Interviewer: The target is a ferredoxin from Bacillota, and the binder is a nanobody, numbered sequentially along its chain.

Target sequence: MGKVLLVNHLRCVGCGTCEVVCSLVHEGICSPVLSRIRIVRHEKKGYHIPITCASCEKAPCIEACPMEAIQKDKETGGVILHQDQCIGCKQCIQSCPFGHINFNFEKGTAFKCDLCQGDPQCVKFCWTQAISFTSLDAAIDAKRQTFADRIMKELKQET

Starting nanobody: QVQLVESGGGLVQAGGSLRLSCAASGYTSSIRNMGWFRQAPGKEREGVAAMLLREGTPLYADSVKGRFTISRDKGKNTVYLQMDSLKPEDTATYYCAAVTRTSPYYPKPHWGQGTQVTVSS

The predicted pose of the binder on its target:
């Protein structure tokens, strides 16, 4: 079982560094619209939520692809879209429950996170550590600890 | 194993039409879907159209919608690509592809040898 991207949106400040580095690594230009990871910004509530691939076990995008352009990588466990097999039908975009998969209208193909082949650059450049790359077991433990810390903070505020 | 043979390519004037065919042979009962890809000189291969053989559902790249039609011959594992309103930028080698299984790990399409389409201005 490979590593997954873990998002703690409470640490995200919306700086966009992950979008810049992701687009630079994958497309050679700093263009957030070509980034695989995208931040959804909730200005009124003050949240910034990075959205990326969940590395689904039974990935709906794999099931939806007519030419099997989307495959699991045995080395990383990541879900990889091979653009040279993509016909641009957009079925994968409609099937992703997280809205992660995007479309490049100039190339006529979909694109998505590939975990940078096991070396995710968005993690390396996230200075608030809102994005991490860890085993599933460690990700579960980290989410439990975050919840416990929030509860303890609320208890101290009440006293 | 699956073998794919394309035919129907050639030279045509801009605005003209061609019909490509792809005949599958070998272990054809395992074929789930078939599609067309193309590659112009100096460019990456790009997808054109796909046919979901069980449902008979066609899917198209944006660049060819309304101009190209993929169809099939139900009894023969043969797909066709009717190409209308051809433009010089459609010039490429056209490849047929077939996918035979839904493995999430490293599935590879079976590819044909390709047929040349040249659209003169």

Designer: All structures and binding effects here are predicted by computation, not measured.

Interviewer: What happens when the nanobody takes G35H in CDR1 and L59F in CDR2?

Designer: The pair is predicted to weaken binding, so the starting design remains the baseline. G35 only grazes target M67, whereas H35 lies against M67 and E68 and hydrogen-bonds to E68 and the P66 backbone. F59 keeps leucine's target partners, P66, C89 and Q91. However, the binder shifts: its R32 gains a salt bridge to target E63, but its D62 loses one to K90 and its F37 leaves I87. The new contacts may not repay that displacement.

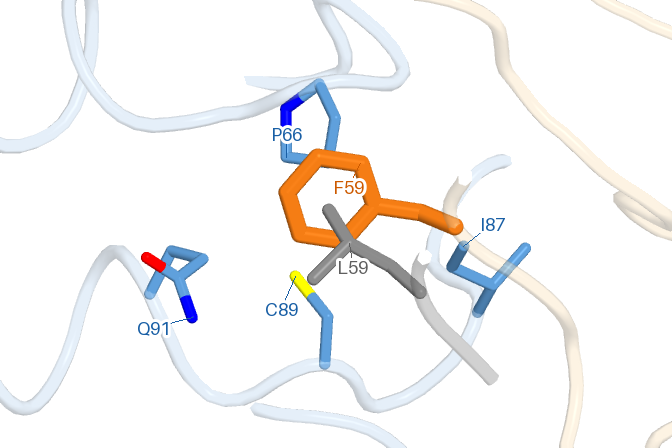
L59F beside target P66, I87, C89 and Q91, with the old side chain gray, the new one orange and target residues blue. Throughout, dashed lines are the polar contacts of just the one model drawn; only those that persist from model to model count as bonds in the text.

Interviewer: What about P107Y, in CDR3?

Designer: Predicted binding is greatly reduced. The binder's proline rests against target E68 and Q71, with a backbone hydrogen bond to Q71. The mutant cannot be placed reliably, so I can only infer that tyrosine is too large for this loop as it stands.

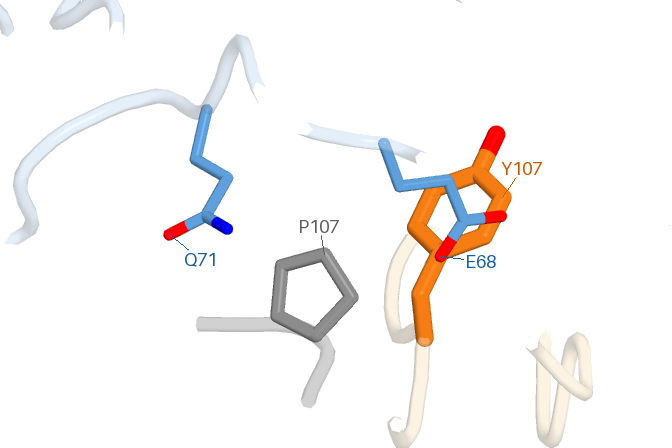
P107Y overlaid on the earlier design's pose, near target E68 and Q71.

Interviewer: And P107H together with Y105T, in the same loop?

Designer: This is expected to help, and it becomes the baseline. H107 keeps the backbone hydrogen bond to target Q71, though not proline's packing. T105 gives up tyrosine's contacts with target K72 and K74, and the binder's P104 and Y106 also let go of those lysines. These losses don't explain the gain, and neither change can take the credit alone.

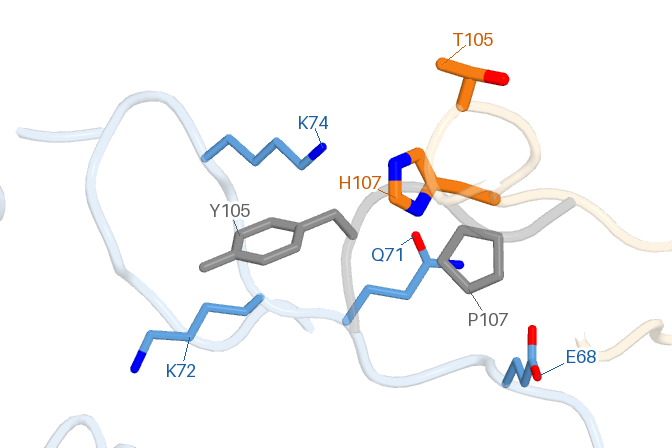
P107H and Y105T with target E68, Q71, K72 and K74.

Interviewer: How does P109L fare, further along CDR3?

Designer: It gives a predicted loss and is set aside. Leucine lies against target Q85 just as proline does, and binder H107 picks up contact with target E68. Nothing in those contacts accounts for the decline.

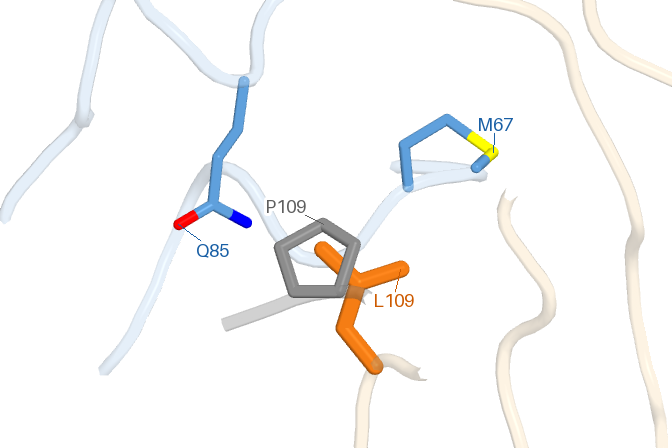
P109L beside target M67 and Q85.

Interviewer: What do V99P and Y106R do in CDR3?

Designer: They are predicted to strengthen binding, and both are carried forward. P99 covers target M67 and E68 as valine did, while binder A50 loses touch with M67. Neither tyrosine nor arginine at 106 has a steady partner in this comparison. Proline restricts the backbone and may hold the loop in a useful shape, but its effect can't be separated from arginine's.

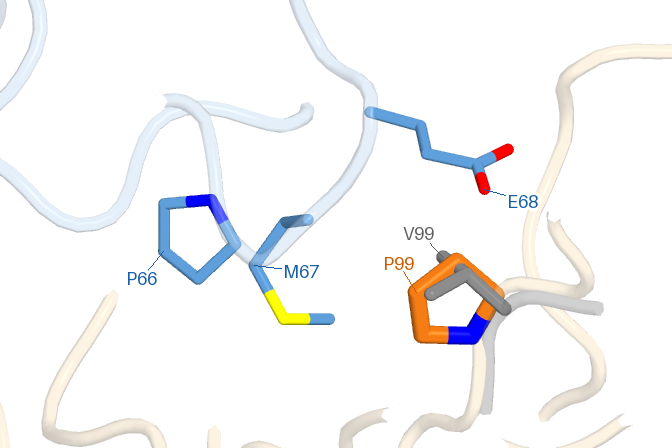
V99P next to target P66, M67 and E68.

Interviewer: What comes of A50F, in CDR2?

Designer: A large predicted loss. The binder's alanine sits against target P66, and with phenylalanine no dependable arrangement of the complex emerges. Aromatic rings often stack well on proline, but there is probably too little room for one here.

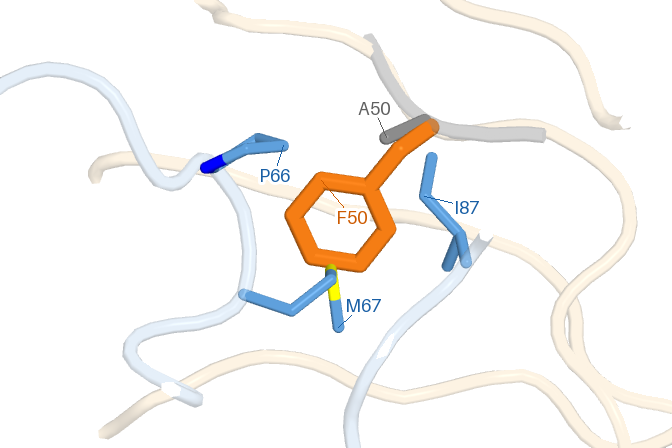
A50F overlaid on the earlier design's pose, with target P66, M67 and I87.

Interviewer: And A98T, near the start of CDR3?

Designer: Predicted binding is essentially unchanged, so the baseline keeps alanine. A98 has no lasting contact with the target, and threonine only brushes its M67. The added hydroxyl and methyl groups seem to find little to do.

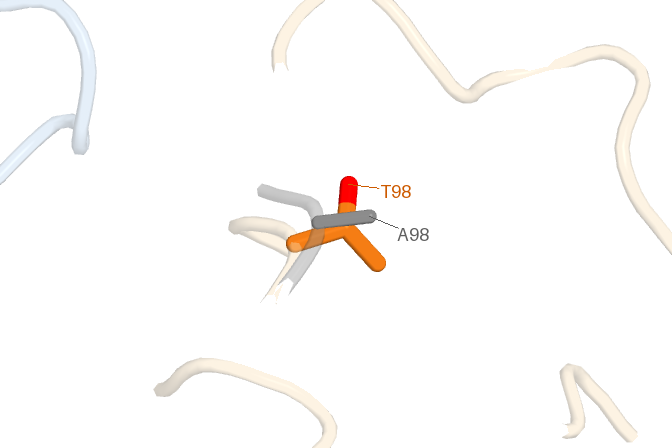
A98T, with no target residue close enough to be drawn.

Interviewer: What is the effect of L59I, in CDR2?

Designer: It is expected to hurt badly. Leucine touches target P66, C89 and Q91. Isoleucine keeps P66 and C89 but trades Q91 for I87, and binder A50 comes away from P66. The side chains are equal in size and both hydrophobic, but isoleucine branches closer to the backbone, which suggests that this patch is sensitive to shape.

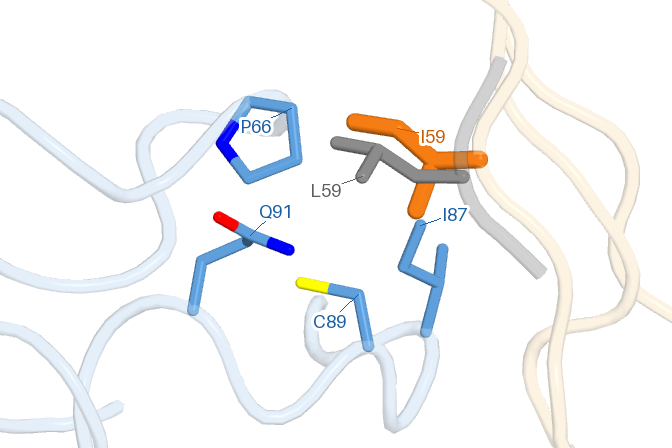
L59I among target P66, I87, C89 and Q91.

Interviewer: How about G35V in CDR1 with K108H in CDR3?

Designer: Predicted binding falls sharply. In the baseline, G35 just reaches target M67 and K108 just reaches target Q85, while the mutant has no trustworthy placement. Glycine's faint contact could mean a tight space that valine overfills, although K108H may also contribute.

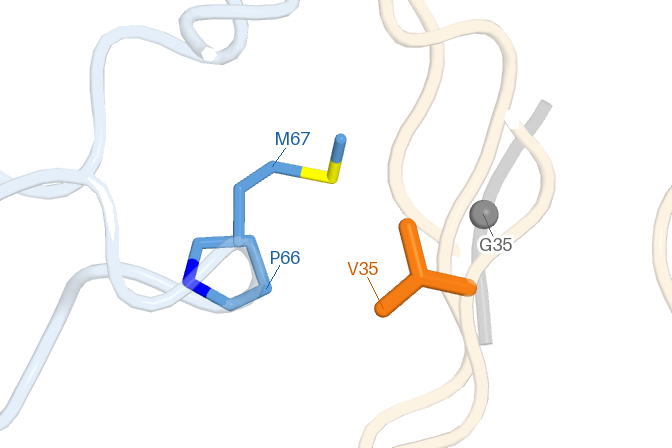
G35V near target P66 and M67.

Interviewer: What does N33Y do, in CDR1?

Designer: It is predicted to weaken binding greatly. The binder's asparagine rests on target P66 and hydrogen-bonds to its backbone. The mutant's position is too uncertain to read contacts from, but tyrosine's hydroxyl lies much further out than the short amide and probably cannot make the same bond.

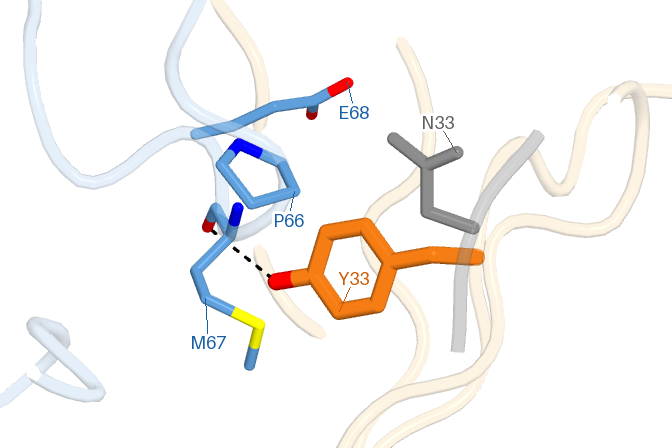
N33Y with target P66, M67 and E68.

Interviewer: And P109M, in CDR3?

Designer: Predicted binding stays about level, and the change is not kept. Methionine retains proline's contact with target Q85 and also reaches M67. Binder A50 regains M67 and binder R101 forms a salt bridge with target E68, but H107 loses its backbone hydrogen bond to target Q71. The gains and the loss may cancel.

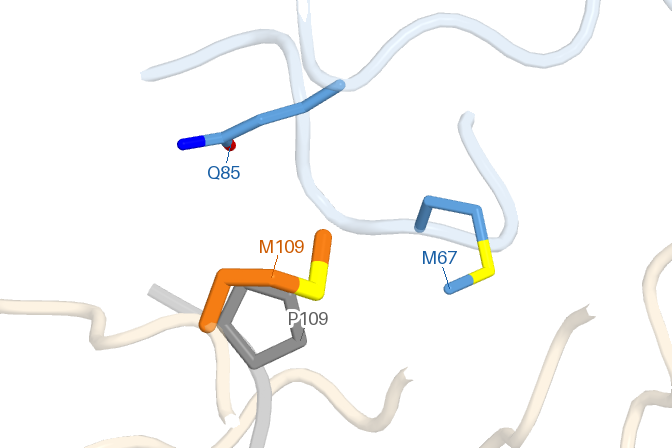
P109M beside target M67 and Q85.

Interviewer: What does P109L do on the present baseline?

Designer: Here it is a predicted gain, and it joins the baseline. L109 lies against both M67 and Q85 of the target, where proline meets only Q85. Binder A50 adds target I87, while framework residue F37 loses M67. The same change is expected to hurt before V99P and Y106R are present, and there leucine does not settle against M67. That pair may position the loop so that leucine can reach the hydrophobic methionine.

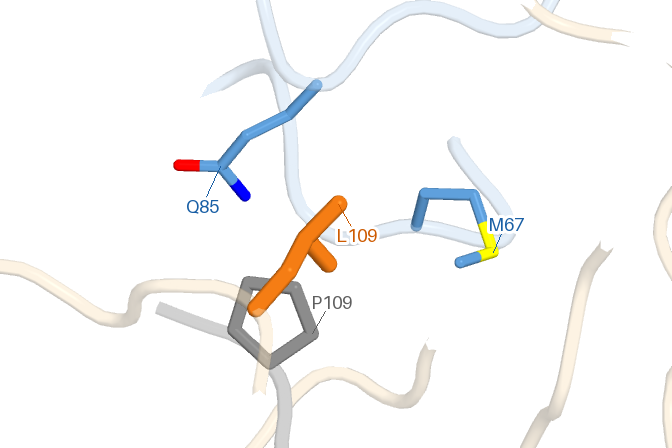
P109L with target M67 and Q85.

Interviewer: How does a mutant with P99E and L109F, both in CDR3, compare?

Designer: Its predicted binding is much weaker. Binder P99 and L109 both lean on target M67, and also on E68 and Q85 respectively. The mutant yields no convincing complex. Glutamate could repel target E68, and phenylalanine could be too broad for leucine's place, so either might be responsible.

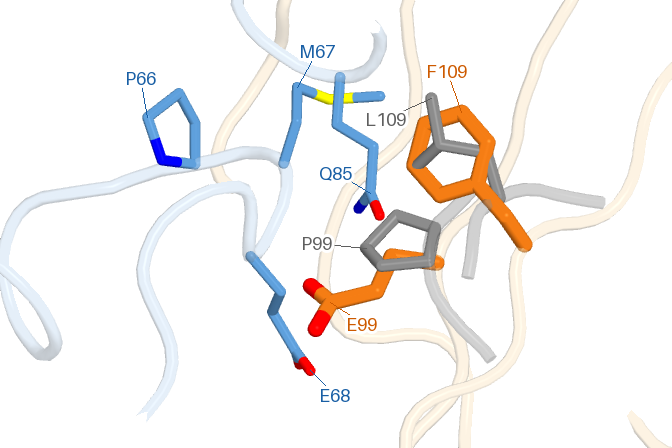
P99E and L109F overlaid on the earlier design's pose, near target P66, M67, E68 and Q85.

Interviewer: What about A50M in CDR2 with A97Y at the base of CDR3?

Designer: Together they are expected to hurt severely. Binder A50 now nestles against target P66, M67 and I87, and A97 skims M67. With both enlarged, the binder's placement becomes uncertain. Crowding around M67 is a plausible cause, in line with A50F.

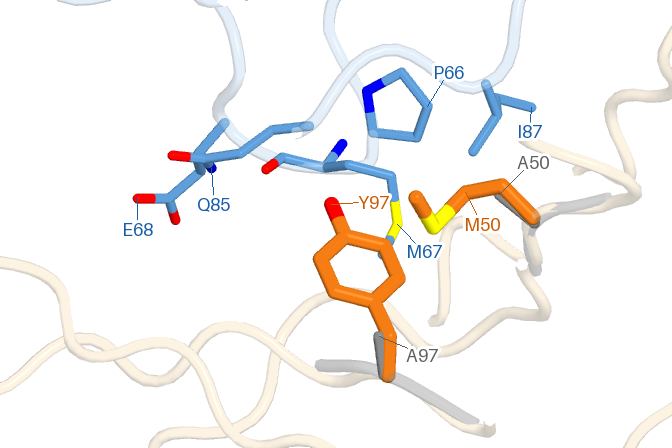
A50M and A97Y overlaid on the earlier design's pose, with target P66, M67, E68, Q85 and I87.

Interviewer: And the CDR3 neighbors A98F and P99K?

Designer: They bring a steep predicted loss. Binder A98 has only a glancing contact with target M67, while P99 sits on M67 and E68. Lysine might seem a good partner for E68, but no reliable structure supports that pairing. Losing proline's constraint or adding a bulky ring may disturb the loop.

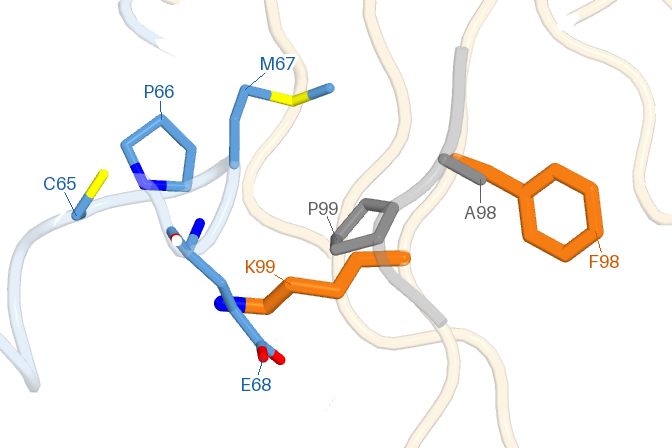
A98F and P99K overlaid on the earlier design's pose, near target C65, P66, M67 and E68.

Interviewer: What follows from N33L in CDR1 and K108R in CDR3?

Designer: Predicted binding is far lower, and where the mutant sits is unresolved. Leucine is close to asparagine in size, but its side chain cannot hydrogen-bond to the backbone of target P66. K108R preserves the charge at a position that scarcely meets target Q85. I suspect N33L more, given N33Y, though this mutant doesn't isolate it.

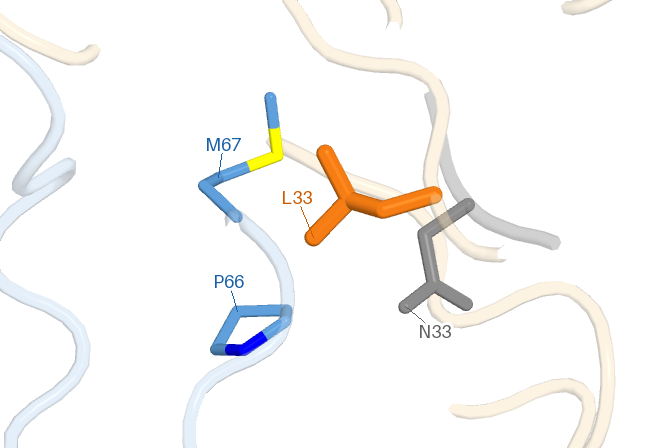
N33L overlaid on the earlier design's pose, beside target P66 and M67.

Interviewer: How does G35D fare, in CDR1?

Designer: It is predicted to weaken binding by a wide margin. Glycine lies at the edge of target M67, and aspartate leaves the binder without a well-defined fit. It may force a charge into a cramped, nonpolar spot. Histidine and valine here also appear in mutants with predicted losses, but this change stands alone and points directly to a preference for glycine.

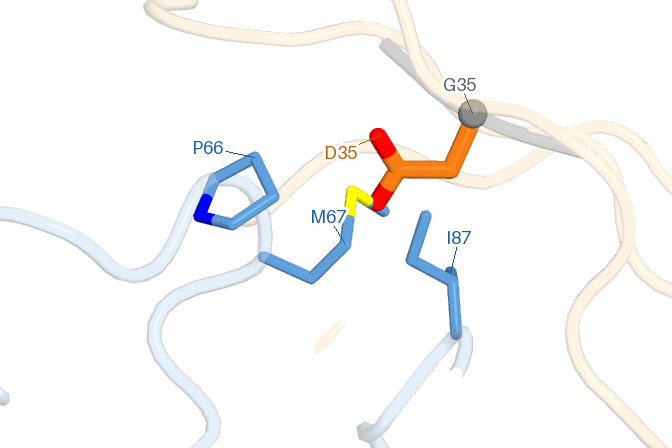
G35D overlaid on the earlier design's pose, near target P66, M67 and I87.

Interviewer: What about A50I in CDR2 with R106S in CDR3?

Designer: The predicted loss is large, so the baseline stands. I50 keeps alanine's target partners, P66, M67 and I87, and binder F37 regains M67. In this baseline, however, R106 lies against target H82, forms a salt bridge with D84 and hydrogen-bonds to Q85. The short, neutral serine does none of that, and binder H107 also loses its backbone hydrogen bonds to target Q71 and Q85. Losing this polar network is a likely cause, though isoleucine's bulk may add to it.

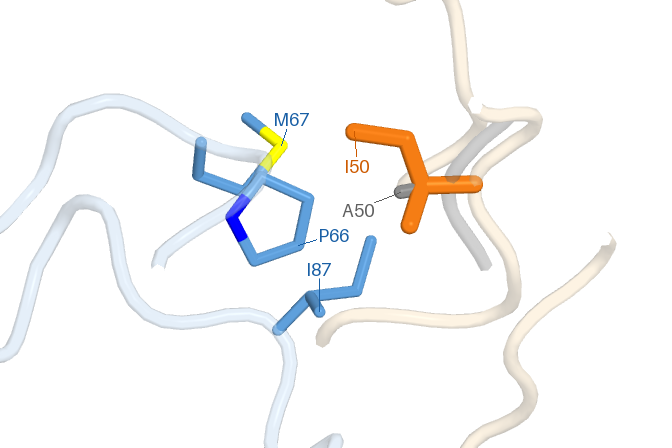
A50I against target P66, M67 and I87.

Interviewer: Which design comes out best overall?

Designer: The one carrying V99P, Y105T, Y106R, P107H and P109L. Its predicted binding is greatly improved over the start, and its interface is modelled with confidence.

Final nanobody: QVQLVESGGGLVQAGGSLRLSCAASGYTSSIRNMGWFRQAPGKEREGVAAMLLREGTPLYADSVKGRFTISRDKGKNTVYLQMDSLKPEDTATYYCAAPTRTSPTRHKLHWGQGTQVTVSS

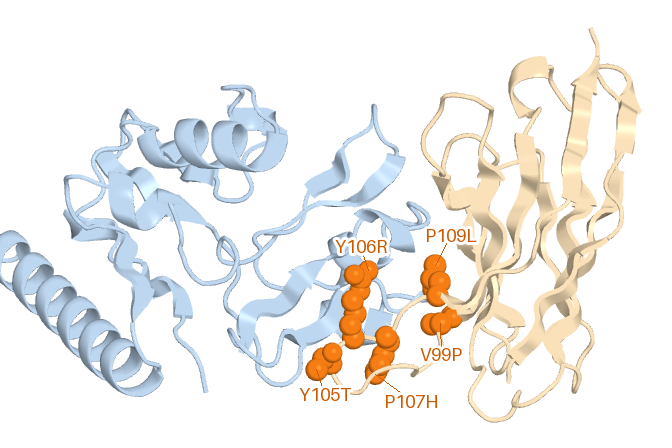
The whole final complex, with the target pale blue, the binder pale orange and side chains that differ from the start as orange spheres.

Interviewer: So what does this target want from a binder?

Designer: The predictions favor a close fit around the target's nonpolar P66, M67 and I87. On the binder, that means a short amide at N33 to bond with the P66 backbone, small residues at G35 and A50, and leucine's particular shape at 59. Binder L52 and F37 add hydrophobic contact, and D62 pairs with target K90, though none of these three is varied.

In CDR3, they favor P99 and L109 against target M67, with leucine helping only once P99 and R106 are present. The surrounding polar surface is met by binder R106, whose long, positive side chain reaches target D84 and Q85, and by H107, which hydrogen-bonds to target E68 and makes backbone hydrogen bonds with Q71 and Q85.

They argue against bulk at binder positions 35 and 50, replacing N33, isoleucine at 59 and tyrosine at 107. Charge at 99 also looks unfavorable, although that evidence comes only from paired changes. Extra contacts alone do not ensure a predicted gain, and a change is worth judging again once its neighbors have changed.